Client: The target is an ArnR1-like winged helix-turn-helix domain-containing protein from a marine sediment metagenome.

Target sequence: MRRNDLDICADILRITRDGAKKTHIVYKANLNFNMIKRYLKRLIGGELLTLADGHYTATNRGLSWLSRYEDLSYVSAMSPEAAAIVV

Starting antibody Fv, each chain numbered sequentially: VH: DVQLVESGGGLVQPGGSRKLSCAASGFTFSDYNFHWVRQAPEMGLEWVAYIHQSGGIKYYGDTVKGRFTISRDNPKNTLFLQMTSLRSEDTAMYYCARSQPLRKLSSPYGWYWGQGTSVTVSS VL: NIMLTQSPSSLAVSAGERVTMSCKSTQSLELFDDDKQALAWYQQKPGQSPKLLIYWASNRASGVPDRFTGSGSGTDFTLTINSVQPEDLAVYYCHQQADTSTFGGGTKLEIK

A model of the two together, with the target as the first chain:
């Protein structure tokens, strides 16, 4: 139910795959204006996201990170024993 | 030696058409987004159009929407502005501008401008 | 759209004087929680295209003399020229990239 920081970063990278305005990200990721600033800074600082002309776009590095995040989420949904093997 | 060189301006009758070009060199054209900005005589800067590096995302200013089309040819390093239904208020110097995506928080964040090409719509 | 209002629309000063001009936005230009302001200043000399002077509200672009200083945050921004030179005759524009780009109306600087 409650998302951690990684869940929110993944949501933003999914939303920005083909580019998105800040207001669209806030709406789609169920965030508020103050929360979005921290995540956008973190994602751009990690080179997972770029900004140009009011549009945020996931980088290839960002999409690779998202793919690994989704693989880990899949393993965690299987069982605790399977999740331990992935580490 | 980044260069942006606009061409295709000149005198056009009202209702006419004109296609502007912007030839780019000294950088990887497909990595950047582009704008057209115009400036009427003795006036300020008016943003006209935007095109994303993918070529698939385009925006237009309200005063030109439906009459102007921005496009790009990445293999030829060229940006275009197709203008139709020209009016006297479209008389201006037209600049192409390259916008740099923000990839690092410390990077410069501004546009590089060409020298402009003049369009005059005589009425 | 975020609107930018520049003042004054024009001014004339003697060489060596200090000049201050204002740019005000209808919305905050703060992008992140680190006070980065998506505001730039451009100089357009007569017959030339705009040239980047200041980005992030206060950072001088490469090759820009240190007499040019940008400051401000949120909705209120200032460009200062500490000792105006004859070659500073130009129109100065502010520009925001916090959302869809817009320009201020410009401030014309003349040298007496």
């Amino acid at each position: 139910m409650r998302r951690n920081d990684l869940d929110i970063c993944a949501d933003i990278l999914r939303i920005t795959r083909d580019g998105a305005k800040k207001t669209h990200i806030v709406y789609k990721a169920n965030l508020n204006f103050n929360m979005i600033k921290r995540y956008l800074k973190r994602l751009i600082g990690g080179e997972l996201l770029t900004l140009a002309d009011g549009h945020y776009t996931a980088t290839n590095r960002g999409l690779s990170w998202l793919s690994r995040y989704e693989d880990l989420s899949y393993v965690s949904a299987m069982s605790p024993e399977a999740a331990a093997i992935v580490v | 030696d980044v260069q942006l060189v606009e061409s295709g301006g000149g005198l056009v009758q009202p209702g006419g058409s004109r296609k502007l070009s912007c030839a780019a060199s000294g950088f990887t054209f497909s990595d950047y987004n582009f704008h057209w900005v115009r400036q009427a005589p003795e006036m300020g800067l008016e943003w006209v159009a935007y095109i994303h590096q993918s070529g698939g995302i385009k925006y237009y200013g309200d005063t030109v929407k439906g009459r102007f089309t921005i496009s790009r040819d990445n293999p030829k390093n060229t940006l275009f502005l197709q203008m139709t239904s020209l009016r006297s208020e479209d008389t201006a110097m037209y600049y192409c501008a390259r916008s740099q995506p923000l990839r690092k928080l410390s990077s410069p964040y501004g546009w590089y401008w060409g020298q402009g090409t003049s369009v005059t719509v005589s009425s | 759209n975020i609107m930018l209002t520049q003042s004054p629309s024009s001014l004339a000063v003697s060489a060596g004087e200090r000049v201050t001009m204002s740019c005000k936005s209808t919305q905050s230009l703060e992008l992140f929680d680190d006070d980065k302001q998506a505001l730039a200043w451009y100089q357009q000399k007569p017959g030339q295209s705009p040239k980047l002077l200041i980005y992030w509200a206060s950072n001088r672009a490469s090759g820009v003399p240190d007499r040019f200083t940008g400051s401000g945050s949120g909705t209120d921004f200032t460009l200062t020229i500490n000792s105006v030179q004859p070659e500073d005759l130009a129109v100065y524009y502010c520009h925001q990239q916090a959302d869809t780009s817009t320009f201020g109306g410009g401030t014309k600087l003349e040298i007496k």

Consultant: All structures and effects here come from computation, not from experiment.

Client: Is a variant with VL Glu30→Val and VL Gln97→Ser worth synthesizing for tighter binding?

Consultant: Likely so; it is predicted to bind better and becomes the current lead. In CDR-L1, Val30 gives up a salt bridge to target Lys37. In CDR-L3, Gln97 only grazed the target, whereas Ser97 makes a backbone hydrogen bond with target Gly54. A smaller residue may let that loop approach, though neither substitution is tested alone.

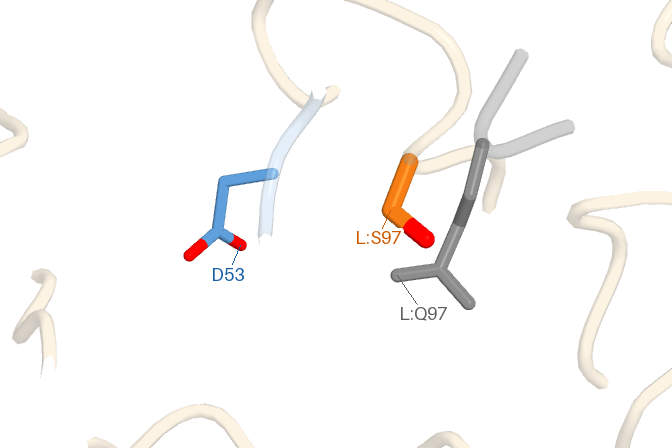
VL Gln97→Ser near target Asp53, with the old side chain gray, the new one orange and target residues blue. Only one of the repeated predictions is pictured each time, with dashes for its possible hydrogen bonds; the description keeps to bonds found in a majority of the models.

Client: Would VH Asn33→Ser with VH Leu102→Gly compromise the hold on the target?

Consultant: Yes, severely, by prediction. Leu102 in CDR-H3 packs against target Ile44 and Leu51 and pairs its backbone with Leu51; glycine keeps only glancing contact. Ser33 in CDR-H1 loses asparagine's hydrogen bonds to target Ala52 and Asp53. Either loss could matter, and the current lead stays.

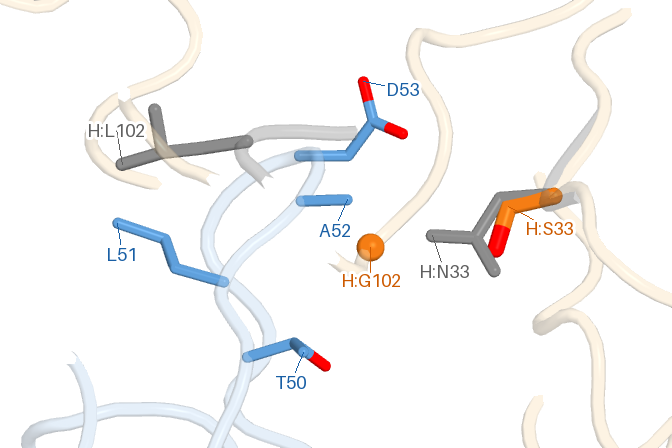
VH Leu102→Gly and Asn33→Ser by target Thr50, Leu51, Ala52 and Asp53, with the old binder overlaid on the new pose.

Client: Is binding better or worse after VH Arg103→Gly and VL Ser101→Thr?

Consultant: Far worse, as modelled, so both are dropped. Thr101 gains contact with target Asp53, but Gly103 loses arginine's packing on target Thr50, and VH hydrogen bonds to target Asp53 and His55 disappear. Glycine may leave CDR-H3 too flexible, although the substitutions cannot be separated.

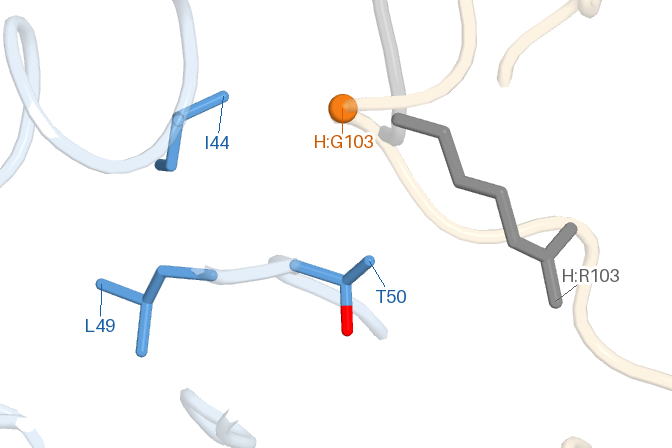
VH Arg103→Gly beside target Ile44, Leu49 and Thr50.

Client: Are VH Arg103→Pro and VH Lys104→Arg worth making together?

Consultant: No, that variant is predicted to bind worse, and the current lead stands. Arg104 forms a salt bridge with target Glu47, which the lysine only brushed. Proline, however, makes little contact with target Thr50, and its ring may constrain the loop unfavorably.

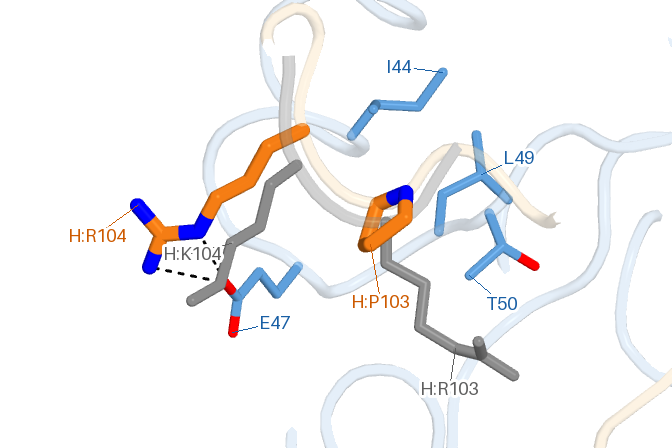
VH Arg103→Pro and Lys104→Arg near target Ile44, Glu47, Leu49 and Thr50.

Client: Would VH Tyr59→Glu weaken the hold?

Consultant: Unlikely; it is predicted to tighten, making this the current lead. The CDR-H2 tyrosine lay against target Lys21 and His55. Glutamate forms a salt bridge with Lys21 instead, suggesting that a complementary charge is worth more here than aromatic packing.

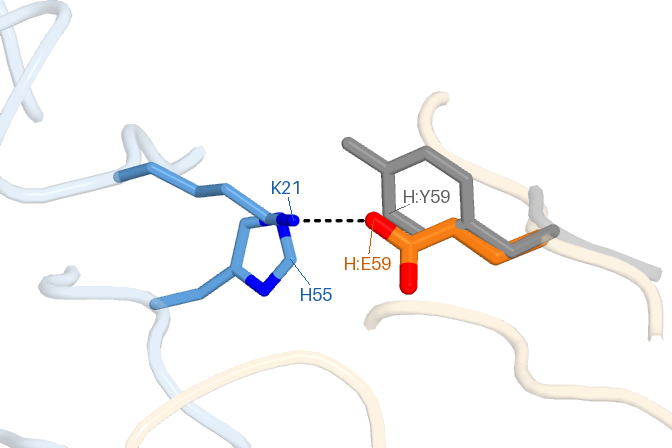
VH Tyr59→Glu with target Lys21 and His55.

Client: Better or worse after VH His52→Thr?

Consultant: Much worse in the prediction, so histidine stays. Its ring, in CDR-H2, rests on target Gly19 and Thr57 and hydrogen-bonds to Thr57. Threonine makes no lasting contact, presumably because it is too short to span the gap.

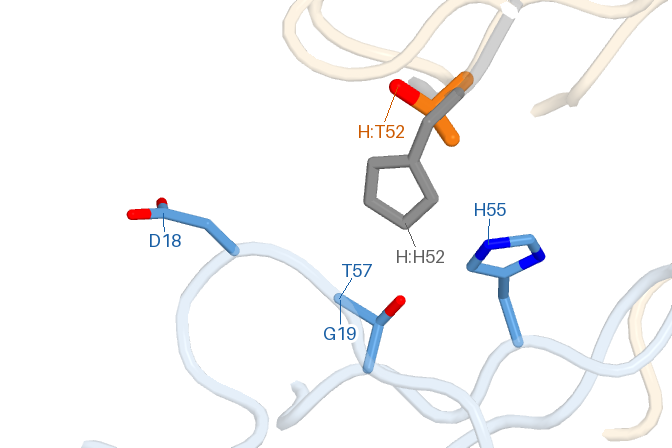
VH His52→Thr facing target Asp18, Gly19, His55 and Thr57.

Client: Should I synthesize VL Leu31→Ile with VL Lys36→His?

Consultant: Likely yes; computed binding improves, and this becomes the current lead. The contacts explain little. Ile31 touches target Leu51 less than leucine did, position 36 has no stable contact either way, and VL Asp34 loses its salt bridge to target Lys41. VL Phe32 does gain packing on Leu51, so CDR-L1 may settle more favorably.

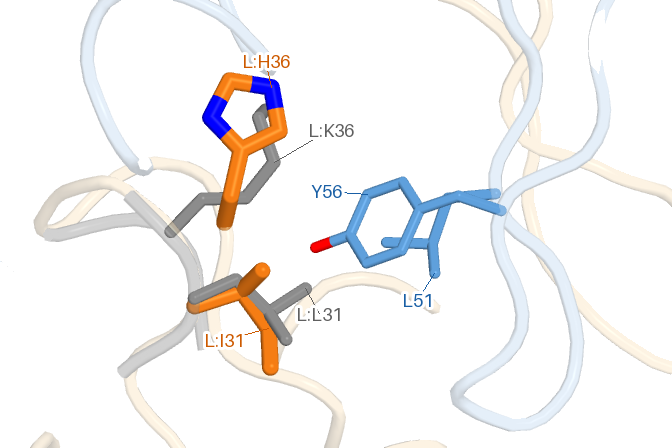
VL Leu31→Ile and Lys36→His, with target Leu51 and Tyr56.

Client: Would VH Lys104→Arg alone compromise the hold?

Consultant: Unlikely; it is expected to stay about the same, so lysine is kept. In the current lead, Lys104 already lies against target Glu47 and forms a salt bridge, and arginine does likewise. That points to proline as the likelier problem in round four.

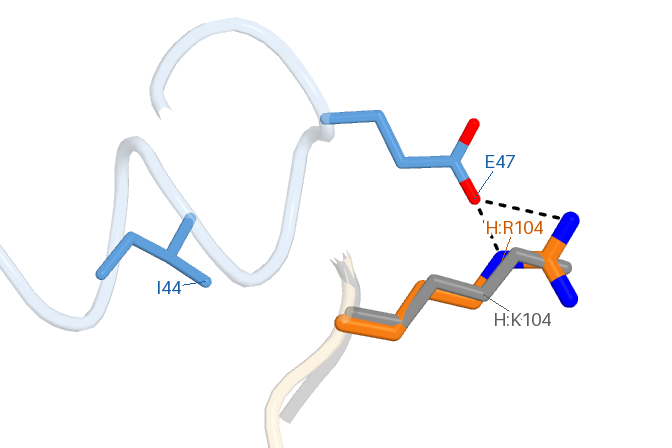
VH Lys104→Arg near target Ile44 and Glu47.

Client: Which way does binding go with VH Arg103→Lys and VL Ile31→Trp?

Consultant: It is expected to weaken, and neither is adopted. Lys103 still packs on target Thr50. Trp31 makes only faint contacts, and neighboring VL Phe32 loses target Tyr56. The bulky indole might disturb CDR-L1, but lysine cannot be ruled out.

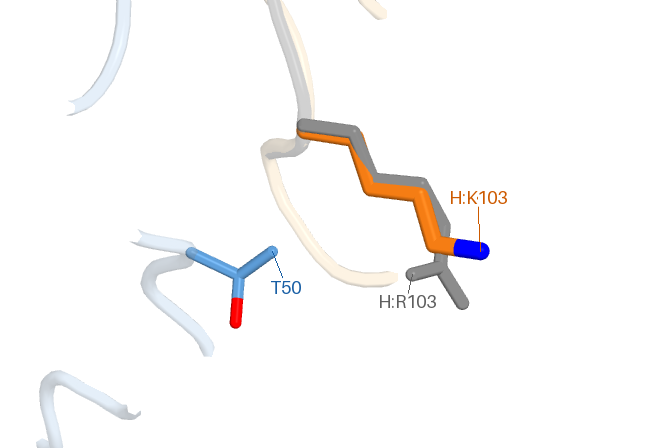
VH Arg103→Lys beside target Thr50.

Client: Is VH Tyr50→Arg plus VH Arg103→Ile worth making?

Consultant: No, its modelled binding is weaker, leaving the current lead in place. Ile103 retains contact with target Thr50. Arg50 in CDR-H2 hydrogen-bonds to the backbone of target Asp53, but loses tyrosine's packing and hydrogen bond with target His55. VH Ser54 also leaves target Asp18. The ring may suit this spot better, though the pairing leaves that uncertain.

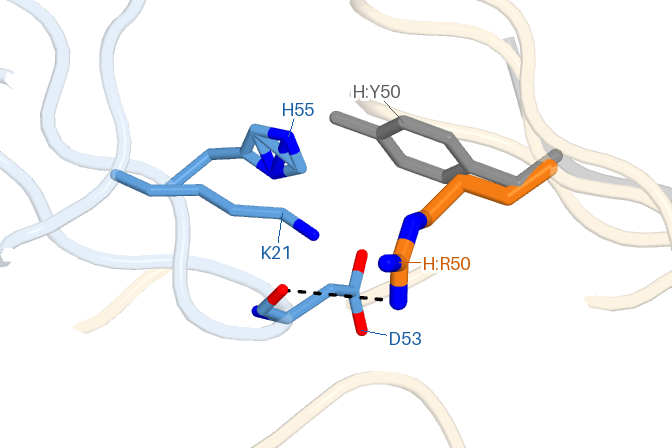
VH Tyr50→Arg among target Lys21, Asp53 and His55.

Client: Would VH Tyr50→Asp and VL Phe32→Pro loosen the hold?

Consultant: Yes, the predicted loss is large, and both are discarded. Phe32 covers a mostly hydrophobic patch of target Leu40, Lys41, Ile44, Leu51 and Tyr56; proline merely grazes target Lys22. Asp50 leaves target Asp53 and His55 and hydrogen-bonds to target Asn32 as the antibody shifts. Lost aromatic packing and repulsion from Asp53 could both contribute.

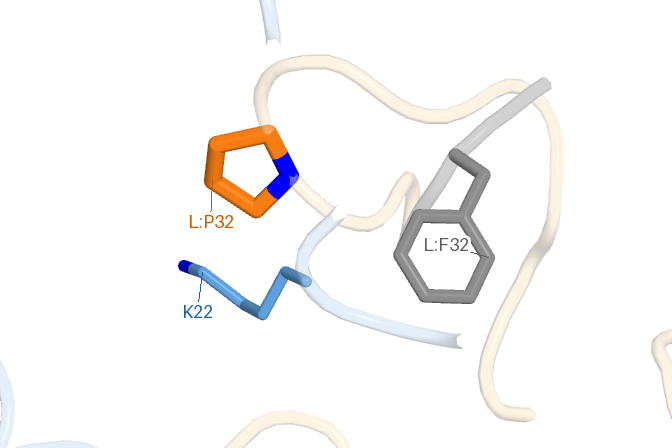
VL Phe32→Pro near target Lys22, with the old binder overlaid on the new pose.

Client: Better or worse with VH Asn33→Ser by itself?

Consultant: Better, by prediction, and it becomes the current lead. Serine gives up the hydrogen bond to target Asp53, but VH Trp111 and VL Ser97 now pack against that aspartate, and VH Glu59 hydrogen-bonds to target His55. The smaller side chain may make room for them. Although the background differs, this suggests Leu102→Gly drove the loss in round two.

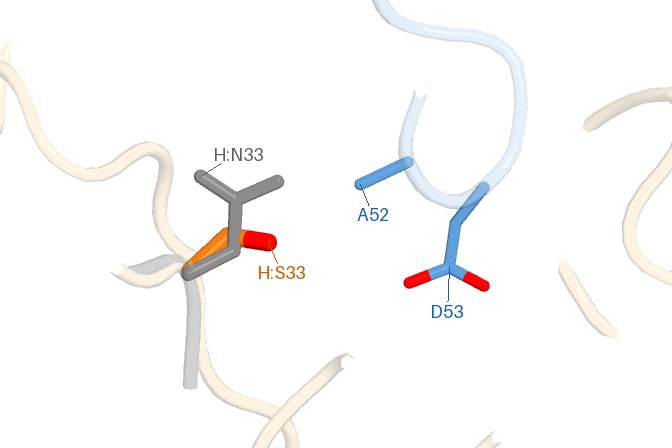
VH Asn33→Ser beside target Ala52 and Asp53.

Client: Do VH Gln53→Leu and VL Ser101→Lys merit synthesis?

Consultant: No, predicted binding is worse, so neither carries forward. Leu53 packs on target Thr57, which glutamine scarcely reached. Lys101 loses serine's light contact with target Asp53 and forms no salt bridge. VL Ser97 also stops packing on Asp53, and VH His52 on target Asp18, which may outweigh the gain.

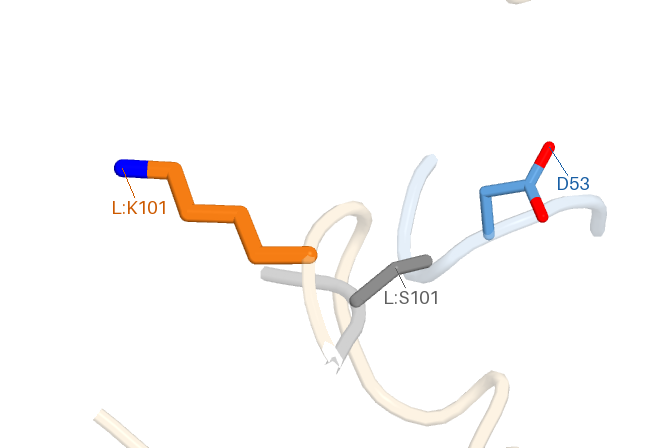
VL Ser101→Lys near target Asp53.

Client: Would VH Glu59→Tyr compromise the hold?

Consultant: Yes, it is expected to, so glutamate remains. Tyrosine packs on target Lys21 and His55 again, at the expense of the salt bridge and hydrogen bond. This reverses round five and supports a predicted preference for the acid.

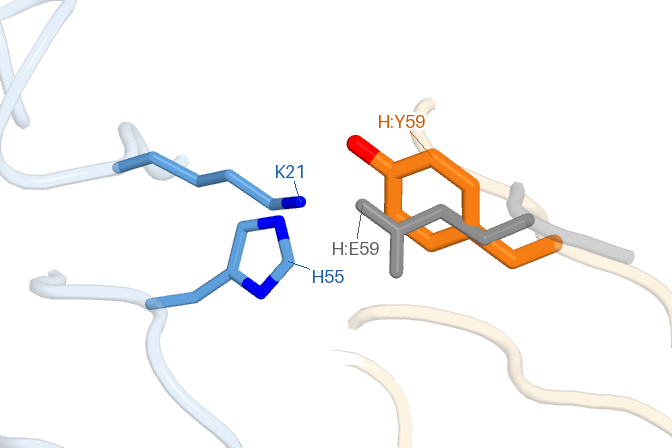
VH Glu59→Tyr with target Lys21 and His55.

Client: Is binding better or worse after VH Leu102→Phe and VH Lys104→Leu?

Consultant: Worse, as computed, and the current lead is retained. Phe102 keeps leucine's contacts with target Ile44 and Leu51. Leu104 trades the salt bridge to target Glu47 for packing on target Gly45, while VH Leu105 comes off the target helix. Lost charge pairing or crowding could be responsible.

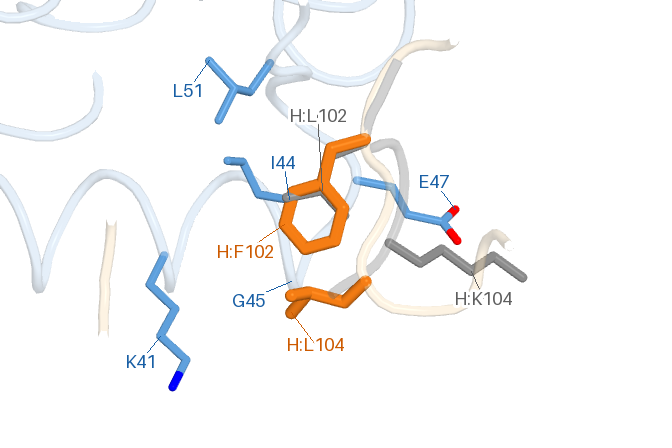
VH Leu102→Phe and Lys104→Leu by target Lys41, Ile44, Gly45, Glu47 and Leu51.

Client: Which design is best overall?

Consultant: The one from round twelve, predicted to bind far better than the start, with a confidently modelled interface. It carries VH Asn33→Ser and Tyr59→Glu, plus VL Glu30→Val, Leu31→Ile, Gln97→Ser and Lys36→His.

Final sequence: VH: DVQLVESGGGLVQPGGSRKLSCAASGFTFSDYSFHWVRQAPEMGLEWVAYIHQSGGIKEYGDTVKGRFTISRDNPKNTLFLQMTSLRSEDTAMYYCARSQPLRKLSSPYGWYWGQGTSVTVSS VL: NIMLTQSPSSLAVSAGERVTMSCKSTQSLVIFDDDHQALAWYQQKPGQSPKLLIYWASNRASGVPDRFTGSGSGTDFTLTINSVQPEDLAVYYCHQSADTSTFGGGTKLEIK

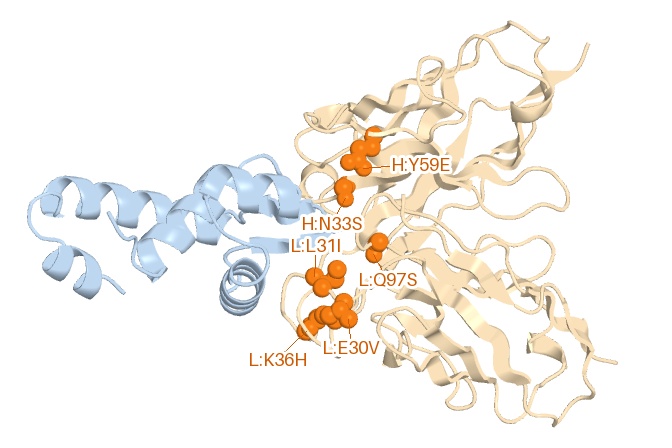
The final complex, with the target pale blue, the binder pale orange and side chains that differ from the start as orange spheres.

Client: What does this target want from a binder?

Consultant: The predictions favor hydrophobic cover around target Ile44 and Leu51, supplied by VH Leu102, VH Leu105 and VL Phe32, with Leu102 also pairing backbones with Leu51. They favor complementary charges around that patch: VH Glu59 and VL Asp99 for target Lys21, VL Asp33 for target Lys41, and lysine or arginine at VH 104 for target Glu47.

Target Asp53 takes hydrogen bonds from VH His35, Ser99 and Trp111, and the preferred design has small serines nearby at VH 33 and VL 97. Rings appear to suit VH 52, against target Gly19 and Thr57, and VH 50, against target His55.

The predictions argue against shortening VH His52 to threonine or returning VH 59 to tyrosine. With less certainty, because these substitutions came in pairs, they discourage glycine at VH 102, any tested replacement of VH Arg103 or Tyr50, proline at VL 32 and tryptophan at VL 31.